Researcher: The target is a STAS-like domain-containing protein from Campylobacterales, with this sequence: MKPIIEYDFAKKFNPYPGPRDESIGPHSGEKFKDEVLKKFFEEGQPILLNIDNTKVSFGPSFLSESFGLFAKEITLEKFNELVKVKEDTPKGKKFKKKMMEYIQYELNNDQ

The starting minibinder is: MSKREFLLMKREAIKNKKFTSEDMKRFHEMYPTLDLAAIVKALGGSVSEEELKPENINWDNLDDIIDKLLRVF

Modeller: All the structures and binding outcomes here come from computation, and none is a measurement.

Researcher: What does Phe19→Trp/Thr20→Phe/Lys25→Glu do to the binder?

Modeller: Predicted affinity falls sharply. In the starting design, loop residues Phe19 and Thr20 only graze the target's Pro26, while Lys25, in helix 2, rests against the target's Tyr16. With the loop residues enlarged and the charge at 25 reversed, the binder has no reliable placement, so the loss can't be traced to one change.

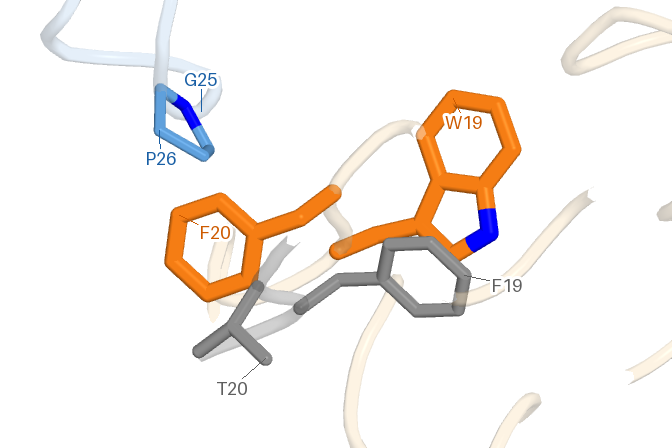
Phe19→Trp/Thr20→Phe is overlaid on the earlier pose near Gly25 and Pro26, with old side chains gray, new ones orange and target residues blue. Here and below, any dashes link polar atoms that lie close in one sampled model; some don't hold up in repeat predictions, and the text doesn't count them.

Researcher: And Lys17→Leu/Ser21→Gln/Met24→Trp?

Modeller: That design is predicted to bind much more weakly. Lys17 lies at the fringe, but in helix 2, Ser21 hydrogen-bonds to the target's His27 and Met24 fits against its Tyr16 and Val56. Larger side chains may crowd this patch, though the new pose is too uncertain to tell.

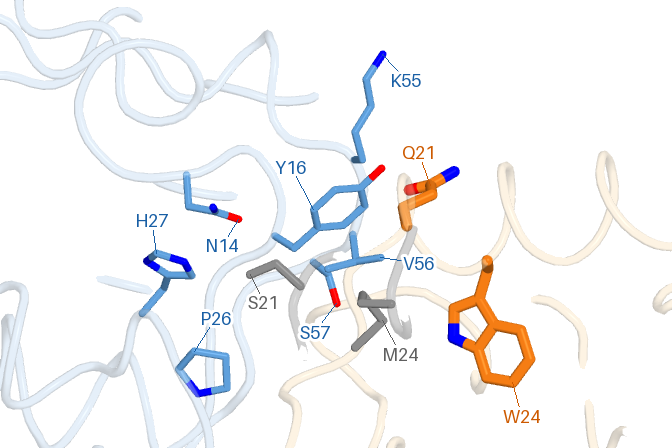
Ser21→Gln/Met24→Trp is overlaid on the earlier pose, beside target Tyr16, His27 and Val56.

Researcher: What about Trp59→Phe alone?

Modeller: Predicted affinity falls. Trp59, in a binder loop, lies across the target's Gly18, Pro19, Ile24 and Gly25. Phenylalanine still covers Gly18 and Pro19 but misses the rest. Glycines leave backbone exposed for a flat ring to lie on, and tryptophan's larger ring system probably spans more of it.

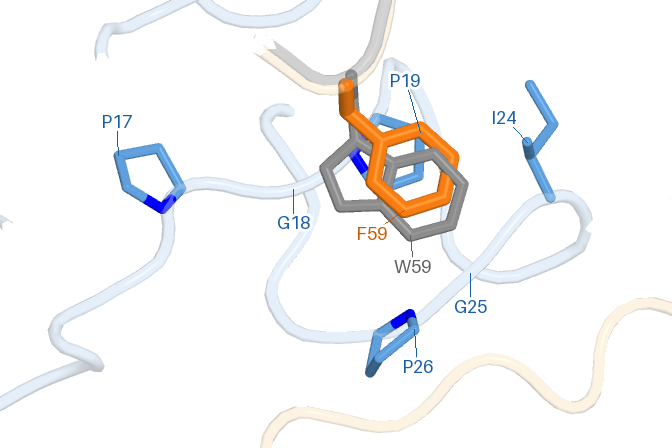
Trp59→Phe is shown with target Gly18, Pro19, Ile24 and Gly25.

Researcher: How does Ile57→Leu fare, in the same loop?

Modeller: It is predicted to bind more tightly, and becomes the baseline. Leucine keeps isoleucine's backbone hydrogen bonding to the target's Ser57 and adds contact with its Val56. Branching one carbon farther from the backbone may suit that hydrophobic neighbour better. Elsewhere, binder His28 also meets Val56, the backbone of binder Asn56 bonds to Ser57, and Trp59 reaches the target's Pro26.

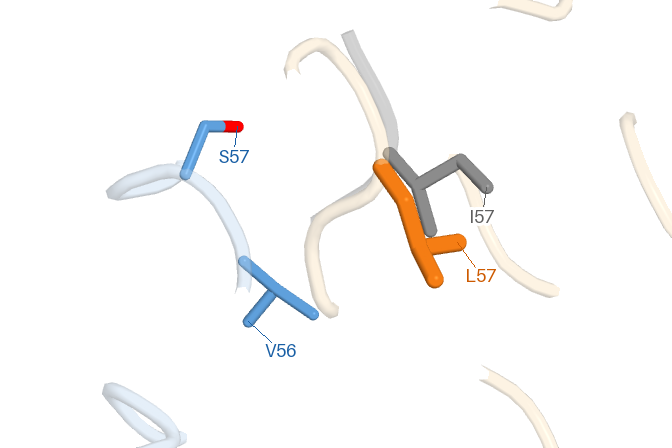
Ile57→Leu is shown beside target Val56 and Ser57.

Researcher: From there, what happens with His28→Lys/Leu57→Met?

Modeller: There is a large fall in predicted affinity. In the baseline, His28 in helix 2 touches the target's Tyr16, Lys55 and Val56 and hydrogen-bonds to the backbone of Lys55, while Leu57 also leans on Val56. Both replacements are flexible chains, and the lysine would bring positive charge near Lys55. Either could matter, but no dependable pose emerges to check.

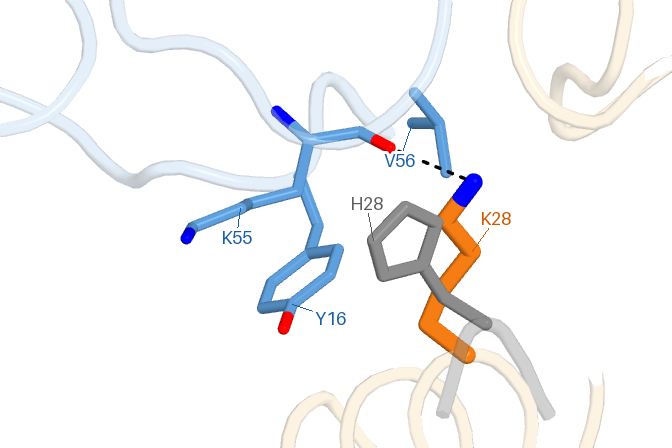
His28→Lys is shown near target Tyr16, Lys55 and Val56.

Researcher: What does Trp59→Tyr give?

Modeller: The binder is predicted to bind more weakly. Like phenylalanine, tyrosine retains the target's Gly18 and Pro19 while giving up Ile24 and Gly25, and here Pro26 goes too. A hydroxyl apparently can't stand in for tryptophan's second ring.

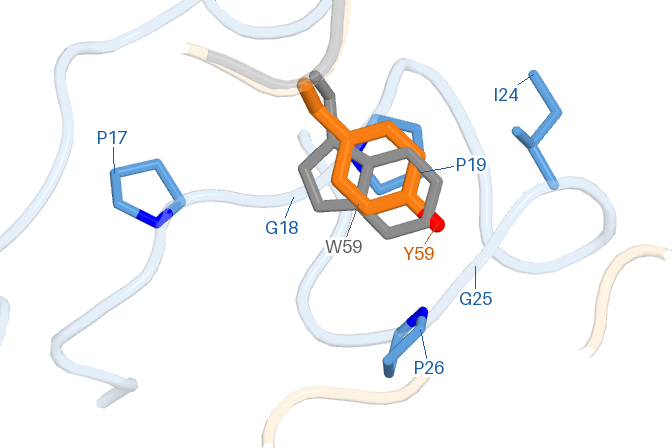
Trp59→Tyr is shown with target Gly18, Pro19 and Ile24 to Pro26.

Researcher: How about Ser21→Thr/Met24→Tyr/Glu55→Gln?

Modeller: Predicted affinity falls a long way. Yet Thr21 keeps the hydrogen bond to the target's His27 and now presses against it, Tyr24 still meets Tyr16 and Val56, and loop residue 55 still just brushes the target's Ser57. Elsewhere, Asn56 loses its backbone bond to Ser57 and Trp59 slips off Ile24. Extra bulk in helix 2 may shift the binder, but the contacts hardly explain so large a loss.

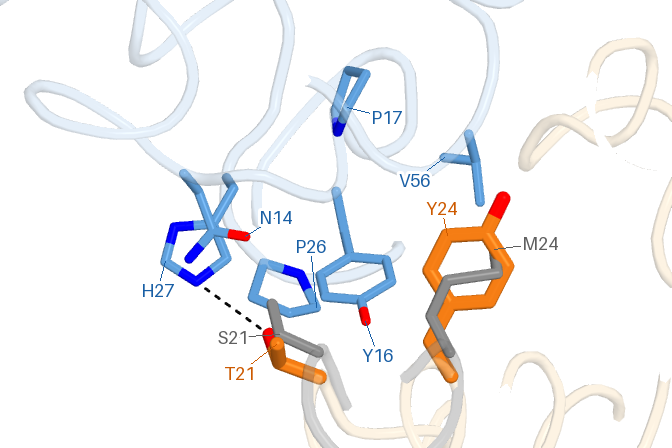
Ser21→Thr/Met24→Tyr is shown with target Tyr16, His27 and Val56.

Researcher: And Asp23→Ser, also in helix 2?

Modeller: Predicted affinity is essentially unchanged. Neither side chain makes lasting contact with the target, so this negative charge seems dispensable. The baseline keeps Asp23.

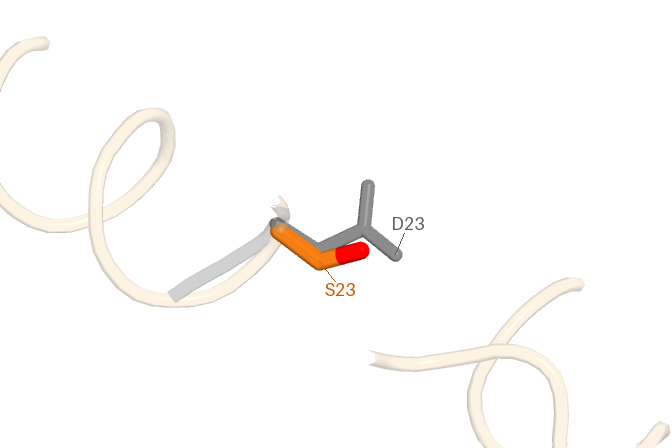
Asp23→Ser is shown, with no target residue close enough to draw.

Researcher: What comes of Lys25→Gln/Leu57→Ile?

Modeller: The pair is predicted to bind more weakly. Gln25 lies against the target's Tyr16 as lysine does. Ile57 keeps its backbone bonding but loses the target's Val56, as does His28, and Asn56 no longer bonds to the target's Ser57. This undoes much of what leucine brought, so position 57 is the likelier cause, though the glutamine may contribute.

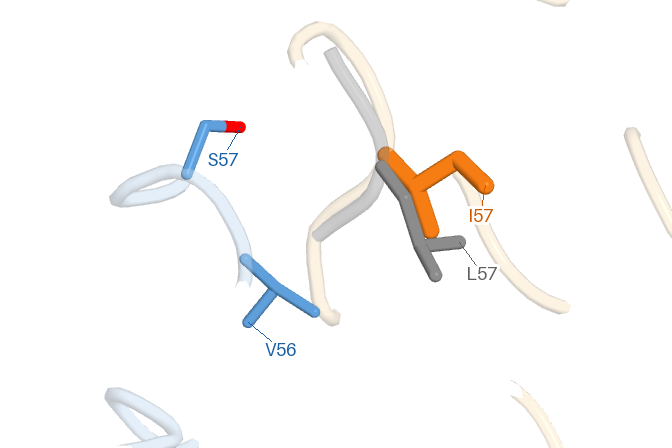
Leu57→Ile is shown beside target Val56 and Ser57.

Researcher: What about Asp60→Glu, which keeps the charge?

Modeller: It is predicted to bind far more weakly. Loop residue Asp60 sits against the target's Gly59, Pro60 and Ser61, hydrogen-bonding to both the backbone and side chain of Ser61. That resembles a carboxylate capping the start of a helix. Glutamate keeps the bonds but loses Gly59, and binder Asn58 loses the target's Phe58. The extra carbon probably holds the loop less snugly.

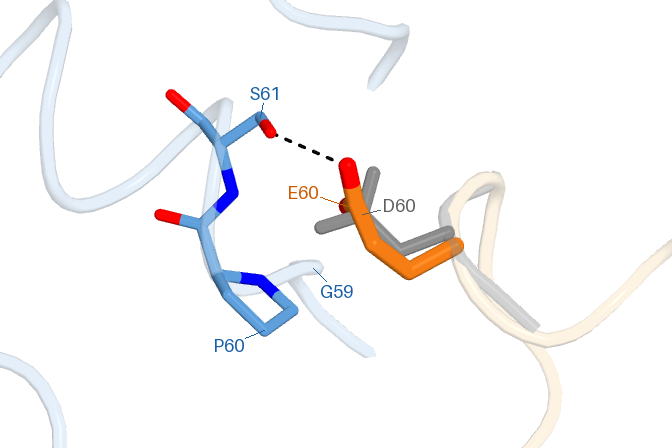
Asp60→Glu is shown with target Gly59, Pro60 and Ser61.

Researcher: How does Trp59→Phe fare now that Leu57 is present?

Modeller: Predicted affinity falls here too. The smaller ring keeps the target's Gly18 and Pro19 but loses Ile24, Gly25 and Pro26, and Asn56's backbone bond to the target's Ser57 disappears. Leucine doesn't seem to lessen the need for a broad ring.

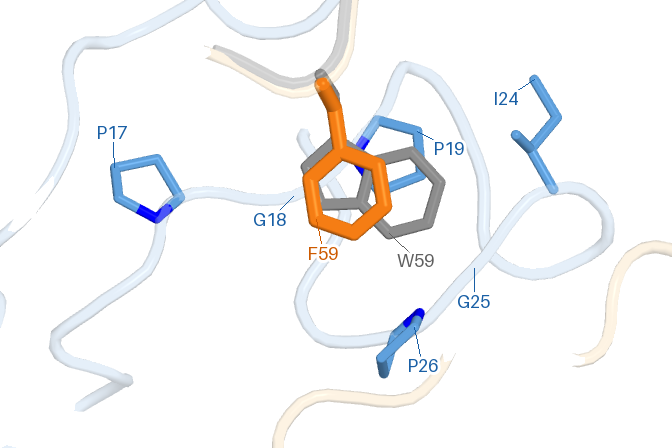
Trp59→Phe is shown against target Pro17 to Pro19 and Ile24 to Pro26.

Researcher: And Met9→Glu, in helix 1?

Modeller: Predicted affinity holds about level. The position has no persistent target contact with either residue, which probably explains why exchanging a hydrophobic side chain for a charged one matters so little. Met9 stays.

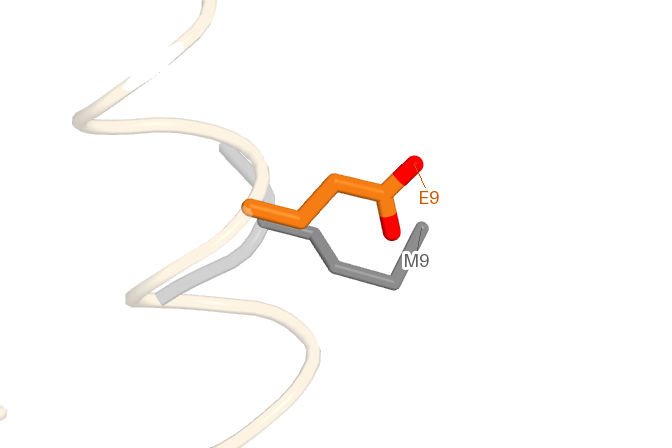
Met9→Glu is shown, with no target residue near enough to appear.

Researcher: What does Lys17→Gln do?

Modeller: The design is predicted to bind about as tightly as the baseline, which stands. Both side chains only skim the target's Ser23 from their loop, so the positive charge appears to add little.

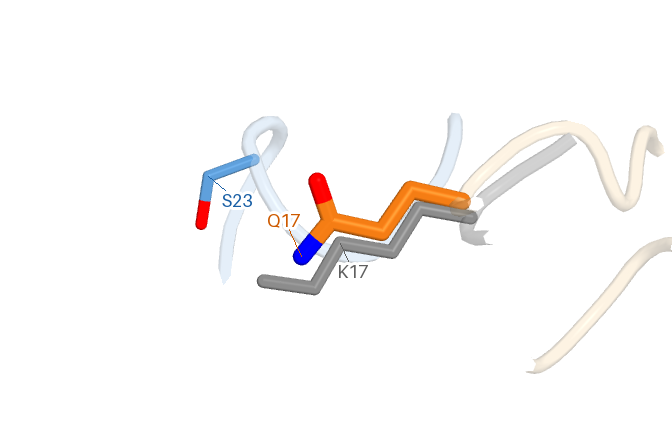
Lys17→Gln is shown near target Ser23.

Researcher: What about Ala38→Lys/Asn58→His/Asp63→Glu?

Modeller: Predicted affinity rises, making this the new baseline. Positions 38 and 63, in helices 3 and 4, stay clear of the target. His58 keeps asparagine's contact with the target's Phe58 and Gly59 but drops its hydrogen bond to Ser57. Asn56's backbone bond and Trp59's contact with Pro26 go as well. The contacts don't explain the gain, and no single change can be credited.

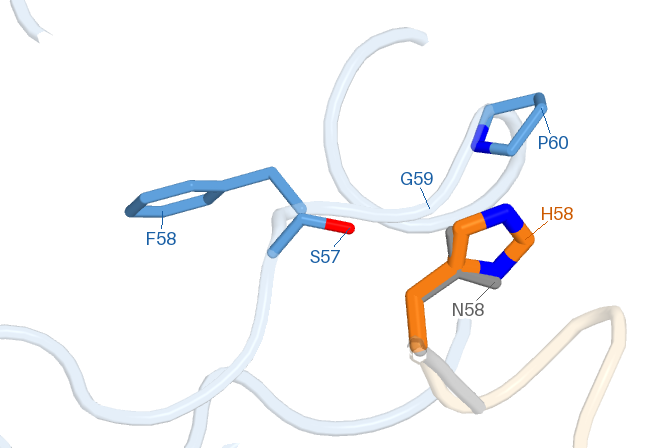
Asn58→His is shown with target Ser57, Phe58 and Gly59.

Researcher: On that baseline, how does His58→Asn/Trp59→Tyr do?

Modeller: It is predicted to bind more weakly. Asn58 regains its hydrogen bond to the target's Ser57, and Asn56's backbone bond returns, but Tyr59 lets go of the target's Ile24 and Gly25. Given the earlier results at 59, the smaller ring is the probable cause.

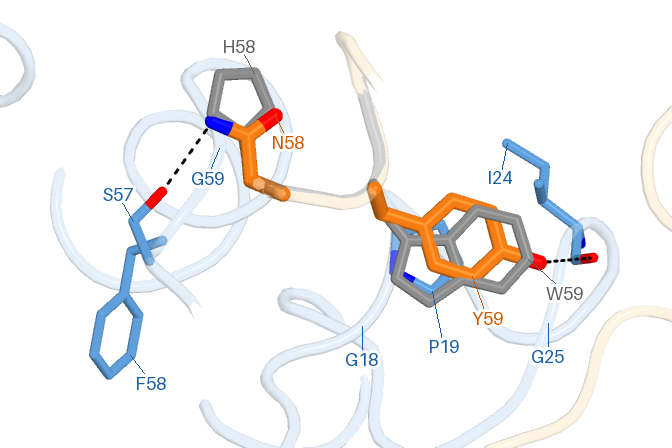
His58→Asn/Trp59→Tyr is shown with target Gly18, Pro19, Ile24, Gly25 and Ser57 to Gly59.

Researcher: And Pro32→Ile/His58→Asn?

Modeller: This design is predicted to bind more tightly, and takes over as the baseline. Asn58 again hydrogen-bonds to the target's Ser57, Asn56 recovers its backbone bond, and Trp59 reaches Pro26 once more. Position 32 stays off the target, though replacing proline could steady helix 2. Either change, or both, may be responsible.

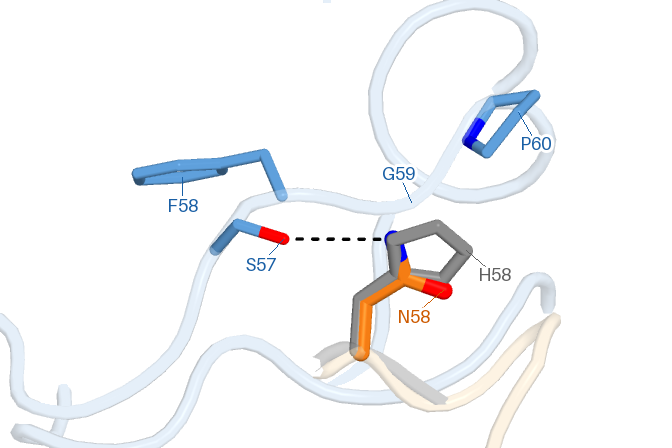
His58→Asn is shown beside target Ser57, Phe58 and Gly59.

Researcher: What does Lys25→Gln/Leu57→Ile do in this setting?

Modeller: Again, predicted affinity falls. Gln25 preserves the contact with the target's Tyr16, whereas Ile57 loses Val56 and Asn56 loses its backbone bond to the target's Ser57. That fits a preference for leucine, although the glutamine's effect is still not separated out.

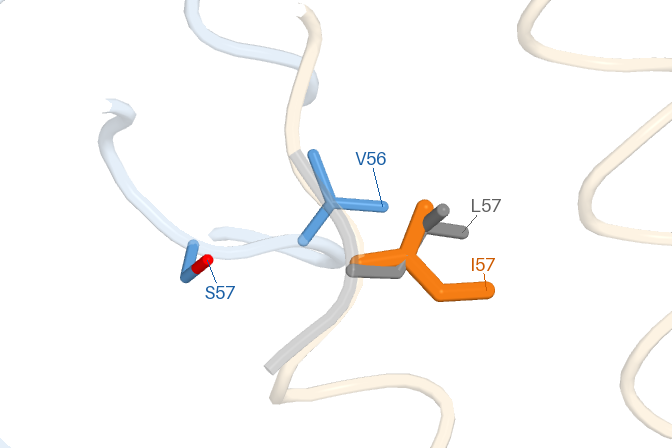
Leu57→Ile is shown next to target Val56 and Ser57.

Researcher: What about Asn56→Leu?

Modeller: Predicted affinity barely moves, so Asn56 stays. Leucine keeps this loop residue's backbone hydrogen bond to the target's Ser57 but can't make asparagine's bond to Lys94. That bond seems to be worth little, perhaps because water competes readily for it.

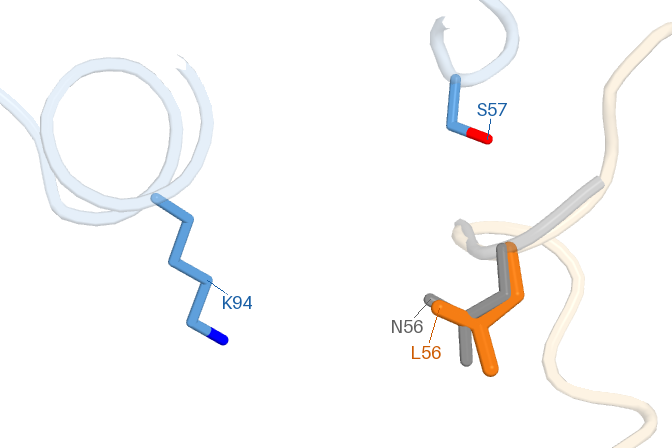
Asn56→Leu is shown with target Ser57 and Lys94.

Researcher: Which design comes out best overall?

Modeller: The one carrying Pro32→Ile/Ala38→Lys/Ile57→Leu/Asp63→Glu. It is predicted to bind much more tightly than the start, with a confidently modelled interface. Its sequence is: MSKREFLLMKREAIKNKKFTSEDMKRFHEMYITLDLAKIVKALGGSVSEEELKPENLNWDNLEDIIDKLLRVF

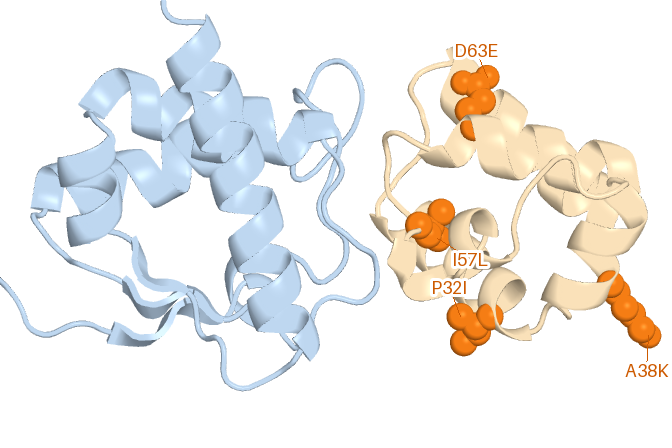
The whole final complex is shown with the target pale blue, the binder pale orange and side chains that differ from the start as orange spheres.

Researcher: So what does this target want from a binder?

Modeller: The predictions favor a closely fitted loop at binder positions 56 to 60. Leucine at 57 meets the target's Val56 while its backbone bonds to Ser57. Tryptophan at 59 spans the target's Gly18, Pro19 and Ile24 to Pro26, and the short aspartate at 60 engages Ser61. Asparagine at 58 adds a hydrogen bond to Ser57, though histidine also appears in an improved design, and the side chain at 56 seems less important.

Helix 2 supplies the other patch, with a small polar Ser21 at the target's His27, a flexible hydrophobic Met24 and the long Lys25 against Tyr16, and His28 at Lys55 and Val56. These were only changed in combinations, so their individual needs are less certain. Binder positions 9, 17 and 23 tolerate the single changes tried.

The predictions argue against a smaller ring at 59, a longer acid at 60, isoleucine at 57 and, more tentatively, added bulk at 21 and 24. Even chemically similar replacements can be costly in that loop, where shape and reach appear to decide the fit.